Target: DUF4258 domain-containing protein from the Microgenomates group

Target sequence: MNNKYGGLIWTDHVLSRMQERDIKQSDVLAAWRNPDSSRYNRSKRNWTYIRDFGKQKIGIIAKKNENNEWIMLSVWLKE

Starting minibinder: SARDRRRVARFWDLYSNILVEALAMEQRGASRRNQRAFERFARRSRRAVRRQASEVEDEEEVRLVVRIVEDLFEFVRRSFEREERRRRQ

All structures and binding outcomes here are computed, with a model scoring each interface, and none is measured.

## Variant 1: binder positions 19, 23, 60 and 61

The swaps are p.Leu19Phe + p.Leu23Phe + p.Glu60Ala + p.Glu61Asn. In the binder's first helix, Leu19 rests against target Ile61, Leu73 and Ser74, and Leu23 against target His13. In its third helix, Glu60 grazes target Lys78, while Glu61 forms a salt bridge to that lysine.

This variant is predicted to bind far more weakly than the start, which remains the running best. The model cannot place it with confidence. The larger rings may crowd a surface that suits leucine, and asparagine cannot keep the salt bridge, but the causes cannot be separated.

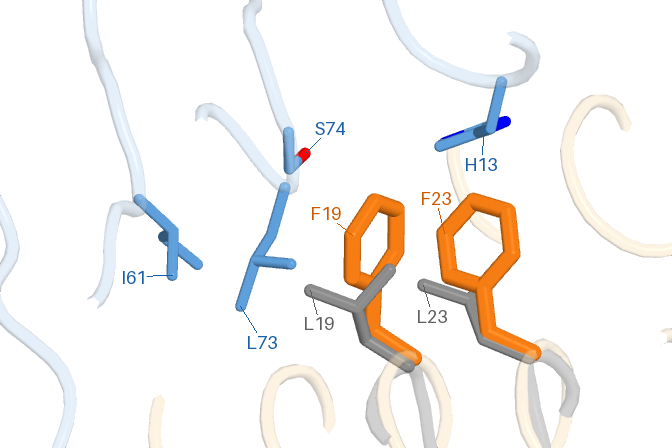
Swaps p.Leu19Phe + p.Leu23Phe are laid onto the earlier pose near target His13, Ile61, Leu73 and Ser74, with old side chains gray, new ones orange and target residues blue. Throughout, dashed lines are the polar contacts of just the one model drawn; the description keeps to bonds found in a majority of the models.

## Variant 2: binder position 20

In p.Val20Ile, a first-helix valine that lies against target Lys44 gains one carbon. The swap is expected to hurt and is dropped. No reliable binding pose emerges. Both residues are branched and nonpolar, so limited room beside this target loop is a plausible explanation.

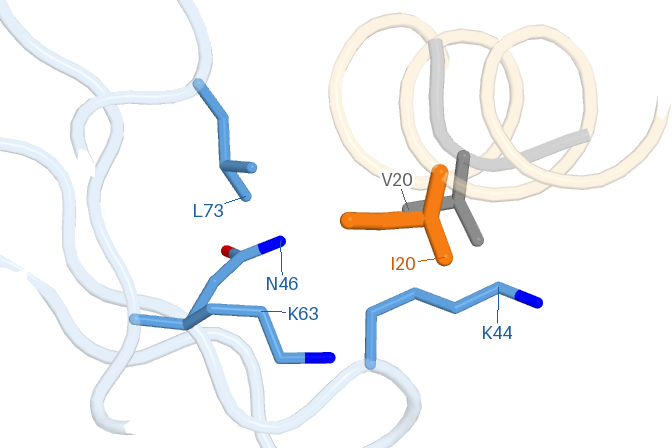
Swap p.Val20Ile is shown with target Lys44, Asn46, Lys63 and Leu73.

## Variant 3: binder position 75

Phe75, in the third helix, sits against the target helix bearing Asp12, His13 and Ser16, and p.Phe75Tyr adds a hydroxyl to its ring. The variant is expected to be a stronger binder and becomes the running best.

Tyrosine touches the same residues, while binder Asp71 loses a backbone hydrogen bond with target Arg17. The contacts do not explain the gain, though a ring with a polar tip may suit these polar neighbors better.

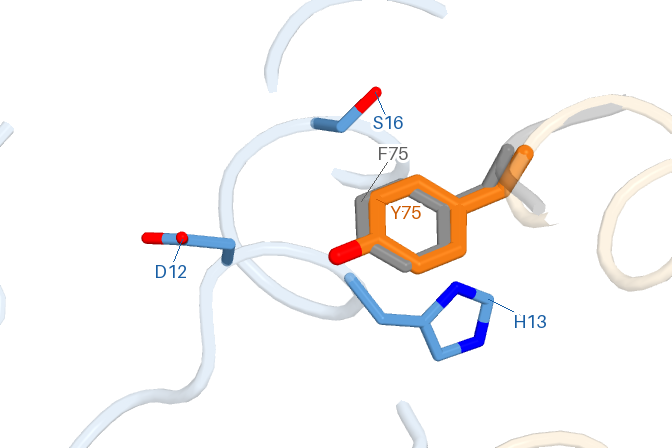
Swap p.Phe75Tyr is shown with target Asp12, His13 and Ser16.

## Variant 4: binder position 74

The swap p.Glu74Arg reverses the charge of a third-helix residue with no lasting target contact. By the score, the result is far inferior to the running best, and it is discarded.

Its pose is uncertain, and no direct contact accounts for the drop. This helix already carries Arg67 and Arg78 and faces target Arg17 and Arg21, so additional positive charge may repel the target or unsettle the helix itself.

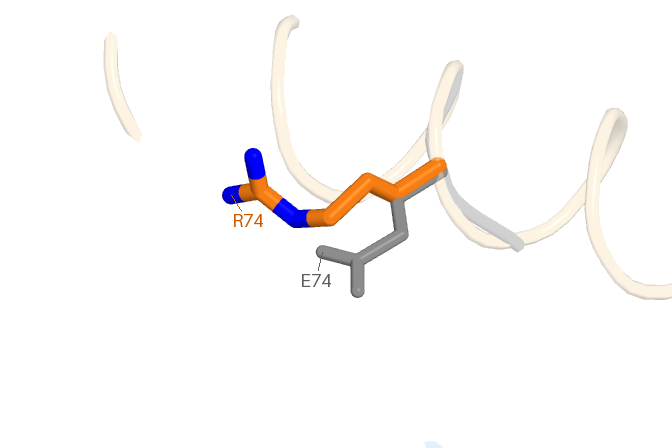
Swap p.Glu74Arg is laid onto the earlier pose, with no target residue close enough to draw.

## Variant 5: binder positions 68 and 74

Here p.Ile68Leu + p.Glu74Arg combines a reshaped side chain with the same charge reversal. Binder Ile68 leans on target Trp76, while Glu74 has no regular partner on the target.

Much weaker binding is predicted, and neither swap is kept. Again there is no trustworthy pose. Since p.Glu74Arg alone produces a large drop, this variant says little about leucine at 68.

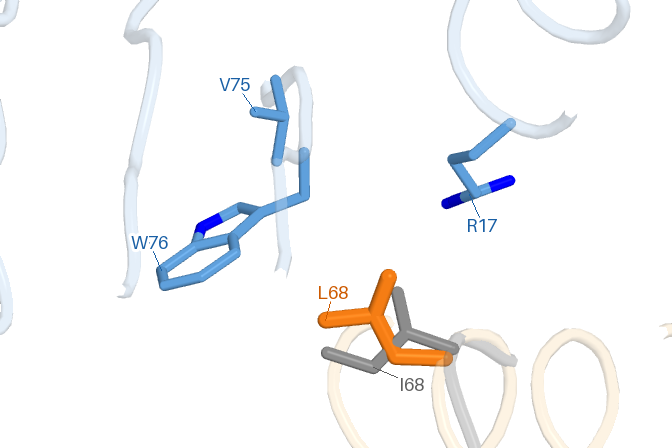
Swap p.Ile68Leu is laid onto the earlier pose near target Arg17, Val75 and Trp76.

## Variant 6: binder positions 12 and 52

The pair p.Trp12Met + p.Gln52Leu alters the first and second helices. Binder Trp12 lies against target Trp76, and Gln52 makes no persistent target contact.

The pair is expected to hurt badly, so the running best stands. The model finds no convincing placement. Losing the broad aromatic ring could matter, as could replacing a polar residue with a greasy one on the second helix, but neither swap is isolated.

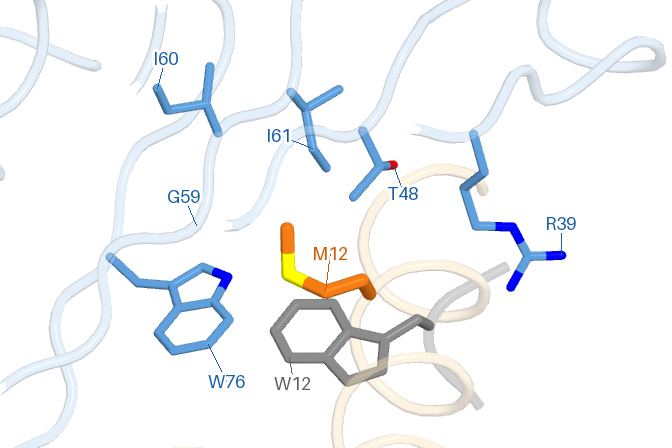
Swap p.Trp12Met is shown with target Arg39, Thr48, Gly59, Ile60, Ile61 and Trp76.

## Variant 7: binder position 54

With p.Ser54Ala, a second-helix serine that has no stable target contact loses its hydroxyl. Predicted binding is essentially unchanged, and the running best keeps serine. Alanine does not engage the target either, consistent with a position outside the interface.

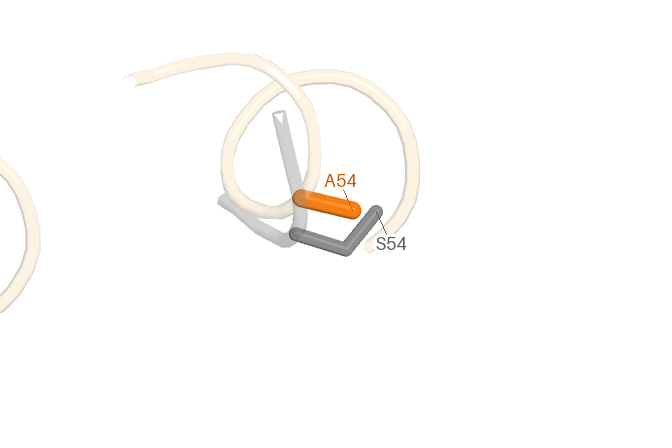
Swap p.Ser54Ala is shown, with no target residue near enough to appear.

## Variant 8: binder positions 12 and 74

Next, p.Trp12Met + p.Glu74Arg replaces the binder tryptophan that meets target Trp76 and the glutamate that lacks a steady target partner.

The variant is expected to be a much weaker binder and is set aside. Its placement is unreliable, as in every variant with Arg74. That swap could account for the whole loss, leaving the effect of methionine unresolved.

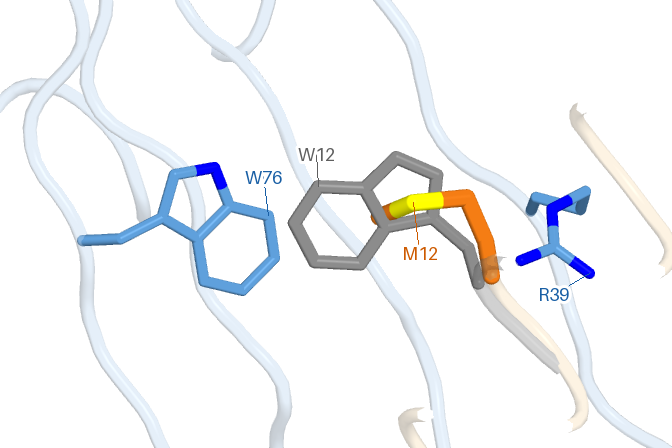
Swap p.Trp12Met is laid onto the earlier pose beside target Arg39 and Trp76.

## Variant 9: binder position 20

The swap p.Val20Glu puts a negative charge where the binder's valine rests on target Lys44. This is predicted to bind far more weakly than the running best, so valine stays.

An acid beside a lysine might form a salt bridge, but the model yields no dependable pose. Isoleucine and glutamate are both longer than valine, which suggests that this spot needs a compact side chain. Partly burying a charge could explain why glutamate costs more.

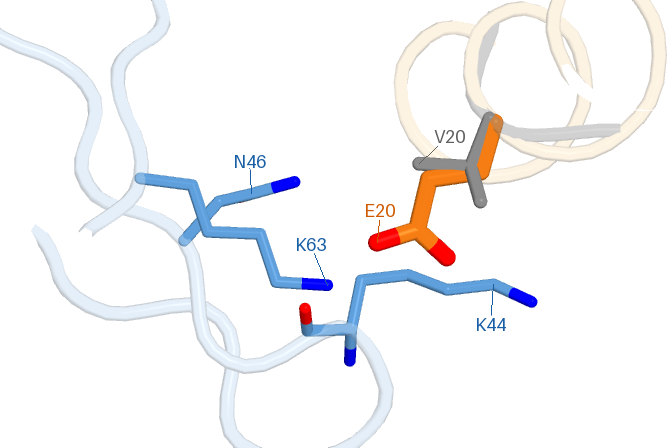
Swap p.Val20Glu is laid onto the earlier pose near target Lys44, Asn46 and Lys63.

## Variant 10: binder positions 60 and 68

Both swaps in p.Glu60Ser + p.Ile68Leu fall on the third helix, where Glu60 only brushes target Lys78 and Ile68 contacts target Trp76. Together they are expected to help, and both join Tyr75 in the new running best.

Ser60 makes a hydrogen bond to Lys78, and Leu68 keeps the contact with Trp76. The short hydroxyl may be better placed than the long acid, and leucine generally favors helices more than isoleucine does. Either could contribute. The result also supports Arg74 as the likely problem in variant 5.

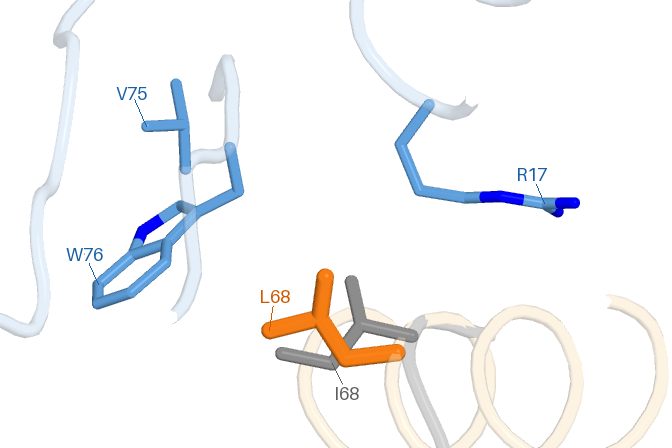
Swap p.Ile68Leu is shown with target Arg17, Val75 and Trp76.

## Variant 11: binder position 19

In p.Leu19Trp, the largest aromatic side chain replaces the binder leucine that nestles against target Ile61, Leu73 and Ser74. A far weaker binder is expected, and Leu19 is retained.

The model cannot settle on a pose. Tryptophan is probably too bulky for this patch on the target's sheet. That reading also fits Phe19 in variant 1, although other swaps accompany it there.

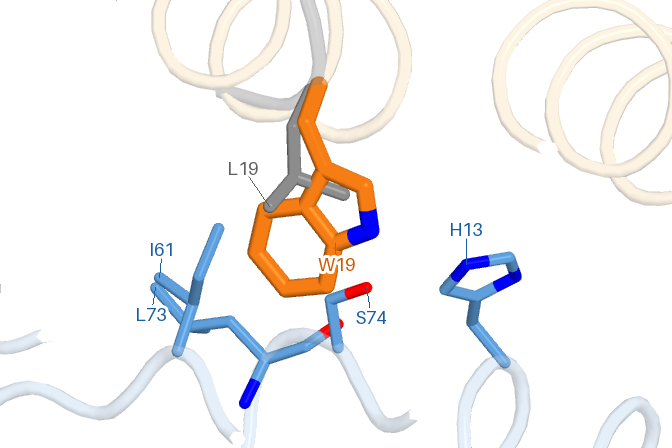
Swap p.Leu19Trp is laid onto the earlier pose near target His13, Ile61, Leu73 and Ser74.

## Variant 12: binder positions 61, 64, 71 and 78

The set p.Glu61Thr + p.Leu64Met + p.Asp71Glu + p.Arg78Tyr runs along the third helix. Binder Leu64 touches target Trp76. The others form salt bridges: Glu61 to target Lys78, Asp71 to target Arg17 and Arg21, and Arg78 to target Glu20.

The variant is far inferior by the score and is not adopted. Thr61 offers Lys78 only a hydrogen bond, and Met64 reaches both Trp76 and Lys78. Glu71 still touches Arg17 but bridges only to Arg21, while Tyr78 loses steady contact altogether.

Elsewhere, binder Asp58 gains a salt bridge to Lys78 and binder Ser16 meets target Ile61. Binder Leu23 leaves target His13, and Tyr75 leaves target Asp12 and Ser16. The disrupted charge pairs probably outweigh the additions, though no single swap can be blamed.

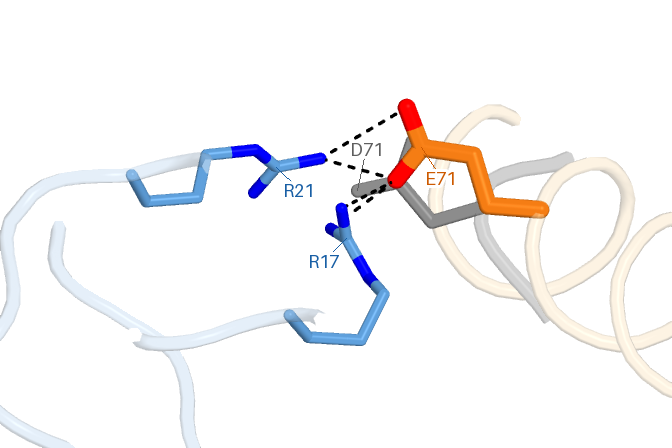
Swap p.Asp71Glu is shown with target Arg17 and Arg21.

## Variant 13: binder position 61

On its own, p.Glu61Ile makes the binder's salt-bridge partner for target Lys78 nonpolar. It is expected to hurt severely, and the glutamate stays.

The isoleucine hardly reaches Lys78. Binder Asn17 gains a hydrogen bond to target Ser43, and Tyr75 slips off target Ser16. Loss of the charge pair is the likeliest cause, and it fits the drops in the variants carrying neutral asparagine or threonine here.

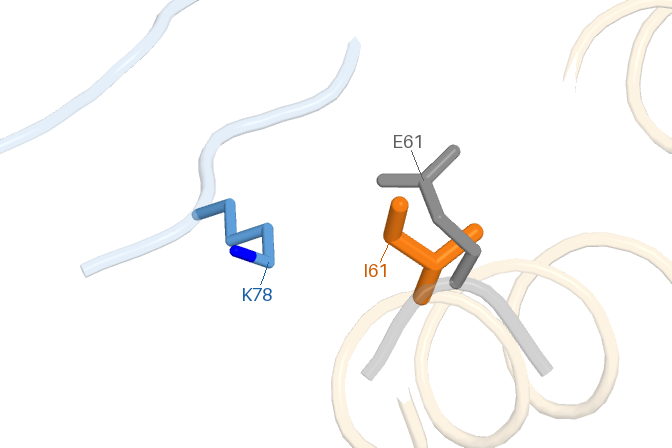
Swap p.Glu61Ile is shown with target Lys78.

## Variant 14: binder position 13

Binder Asp13, in the first helix, forms a salt bridge with target Arg39 and a hydrogen bond with target Asn41. The swap p.Asp13Trp replaces it with a large neutral ring system.

The model predicts much weaker binding, leaving the running best unchanged. Trp13 lies against Asn41 and keeps a hydrogen bond to it, but the salt bridge disappears. Binder Leu23 also loses target His13, and Tyr75 loses target Ser16. Added surface apparently cannot replace an acid facing Arg39.

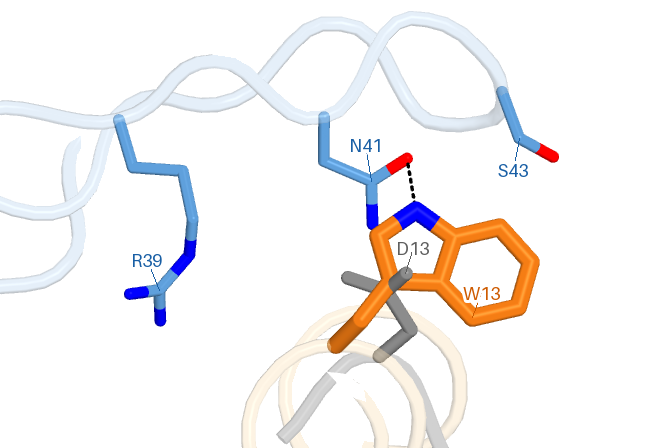
Swap p.Asp13Trp is shown with target Arg39, Asn41 and Ser43.

## Variant 15: binder positions 10, 12, 66 and 67

The swaps are p.Arg10Ala + p.Trp12Met + p.Val66Lys + p.Arg67Gly. Binder Arg10 and Val66 have no lasting target contacts, and Trp12 rests on target Trp76. Binder Arg67 hydrogen-bonds to the backbone of target Leu77, but also presses against target Arg21, which shares its positive charge.

This combination is predicted to bind more tightly, and all its swaps enter the running best. Met12 maintains the Trp76 contact, while Ala10, Lys66 and Gly67 do not engage the target. Binder Asp71 no longer lies snugly against target Arg17 but keeps its salt bridges.

Relief of repulsion with Arg21 may outweigh the lost hydrogen bond, though no swap is isolated. Methionine at 12 is tolerated here, so the drop in variant 6 may reflect Leu52 or the different surrounding sequence.

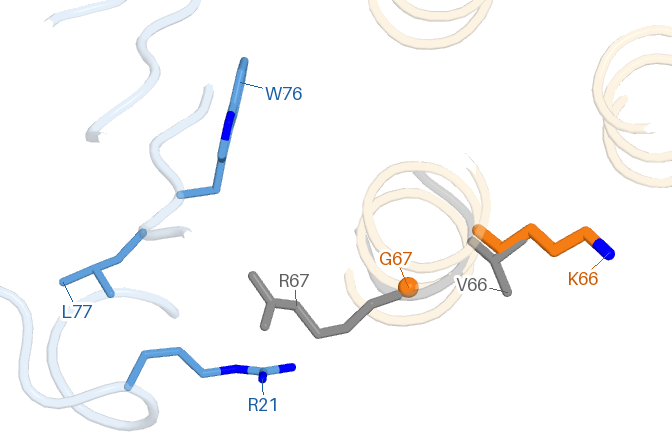
Swaps p.Val66Lys + p.Arg67Gly are shown with target Arg21, Trp76 and Leu77.

## Variant 16: binder positions 9, 16, 75 and 78

The set is p.Ala9Leu + p.Ser16Ala + p.Tyr75Glu + p.Arg78Glu. Binder Ala9 touches target Arg39, and binder Ser16 hydrogen-bonds to target Asn41 and Asn46. Tyr75 covers target Asp12 and His13, while Arg78 pairs with target Glu20.

A much weaker binder is expected, and none of these swaps is kept. No credible pose results. The new glutamates would face acidic Asp12 and Glu20, alanine cannot supply serine's side-chain hydrogen bonds, and leucine may crowd Arg39. Any of these could contribute.

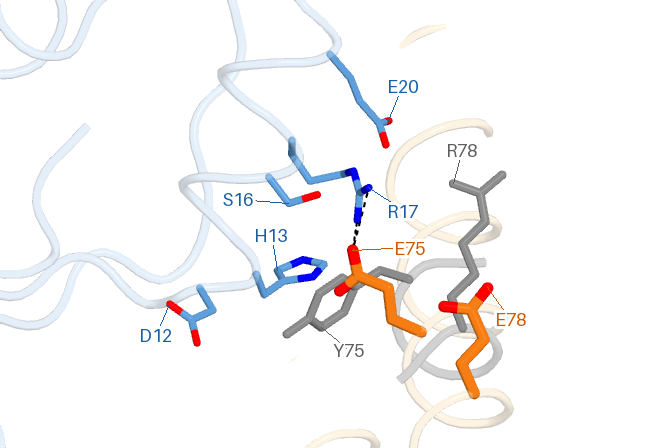
Swaps p.Tyr75Glu + p.Arg78Glu are shown with target Asp12, His13, Ser16, Arg17 and Glu20.

## The overall best

Variant 15 is the best design, with a confidently modelled interface, and is predicted to bind far more tightly than the start. It carries p.Arg10Ala + p.Trp12Met + p.Glu60Ser + p.Val66Lys + p.Arg67Gly + p.Ile68Leu + p.Phe75Tyr.

Final sequence: SARDRRRVAAFMDLYSNILVEALAMEQRGASRRNQRAFERFARRSRRAVRRQASEVEDESEVRLVKGLVEDLFEYVRRSFEREERRRRQ

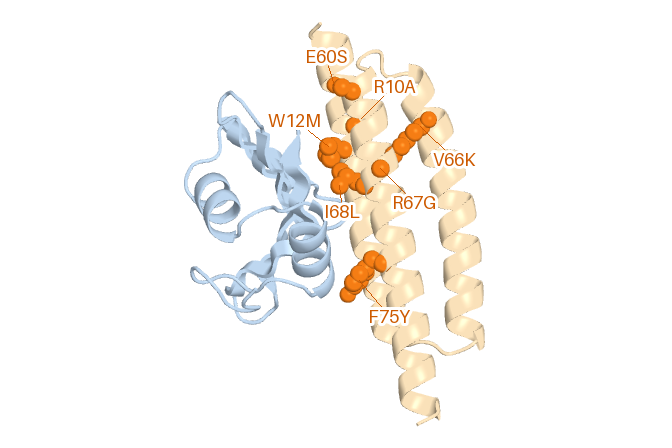
The whole final complex shows the target in pale blue, the binder in pale orange and the side chains that differ from the start as orange spheres.

## What this target wants

The predictions favor a binder whose first and third helices combine moderately sized nonpolar side chains with matched charges. Binder Met12, Leu64 and Leu68 gather around target Trp76. Binder Tyr15 and Leu19 cover target Ile61 and Ser74, Leu19 and Leu23 reach target Leu73, and compact Val20 meets target Lys44. Binder Leu23, Leu72 and Tyr75 surround target His13, with tyrosine preferred to phenylalanine at 75.

Single swaps most clearly support acids at binder 13 and 61, facing target Arg39 and Lys78. The best model also pairs binder Glu21 with target Lys44, Asp71 with target Arg17 and Arg21, and Arg78 with target Glu20. Small hydroxyls supply hydrogen bonds, from binder Ser16 to target Asn41 and Asn46 and from Ser60 to target Lys78.

The predictions disfavor bulky rings at binder 19, longer side chains at 20, neutral replacements for the acids at 13 and 61, and arginine at 74 despite its lack of direct contact. More tentatively, they favor keeping positive charge away from target Arg21 and negative charge away from target Asp12 and Glu20.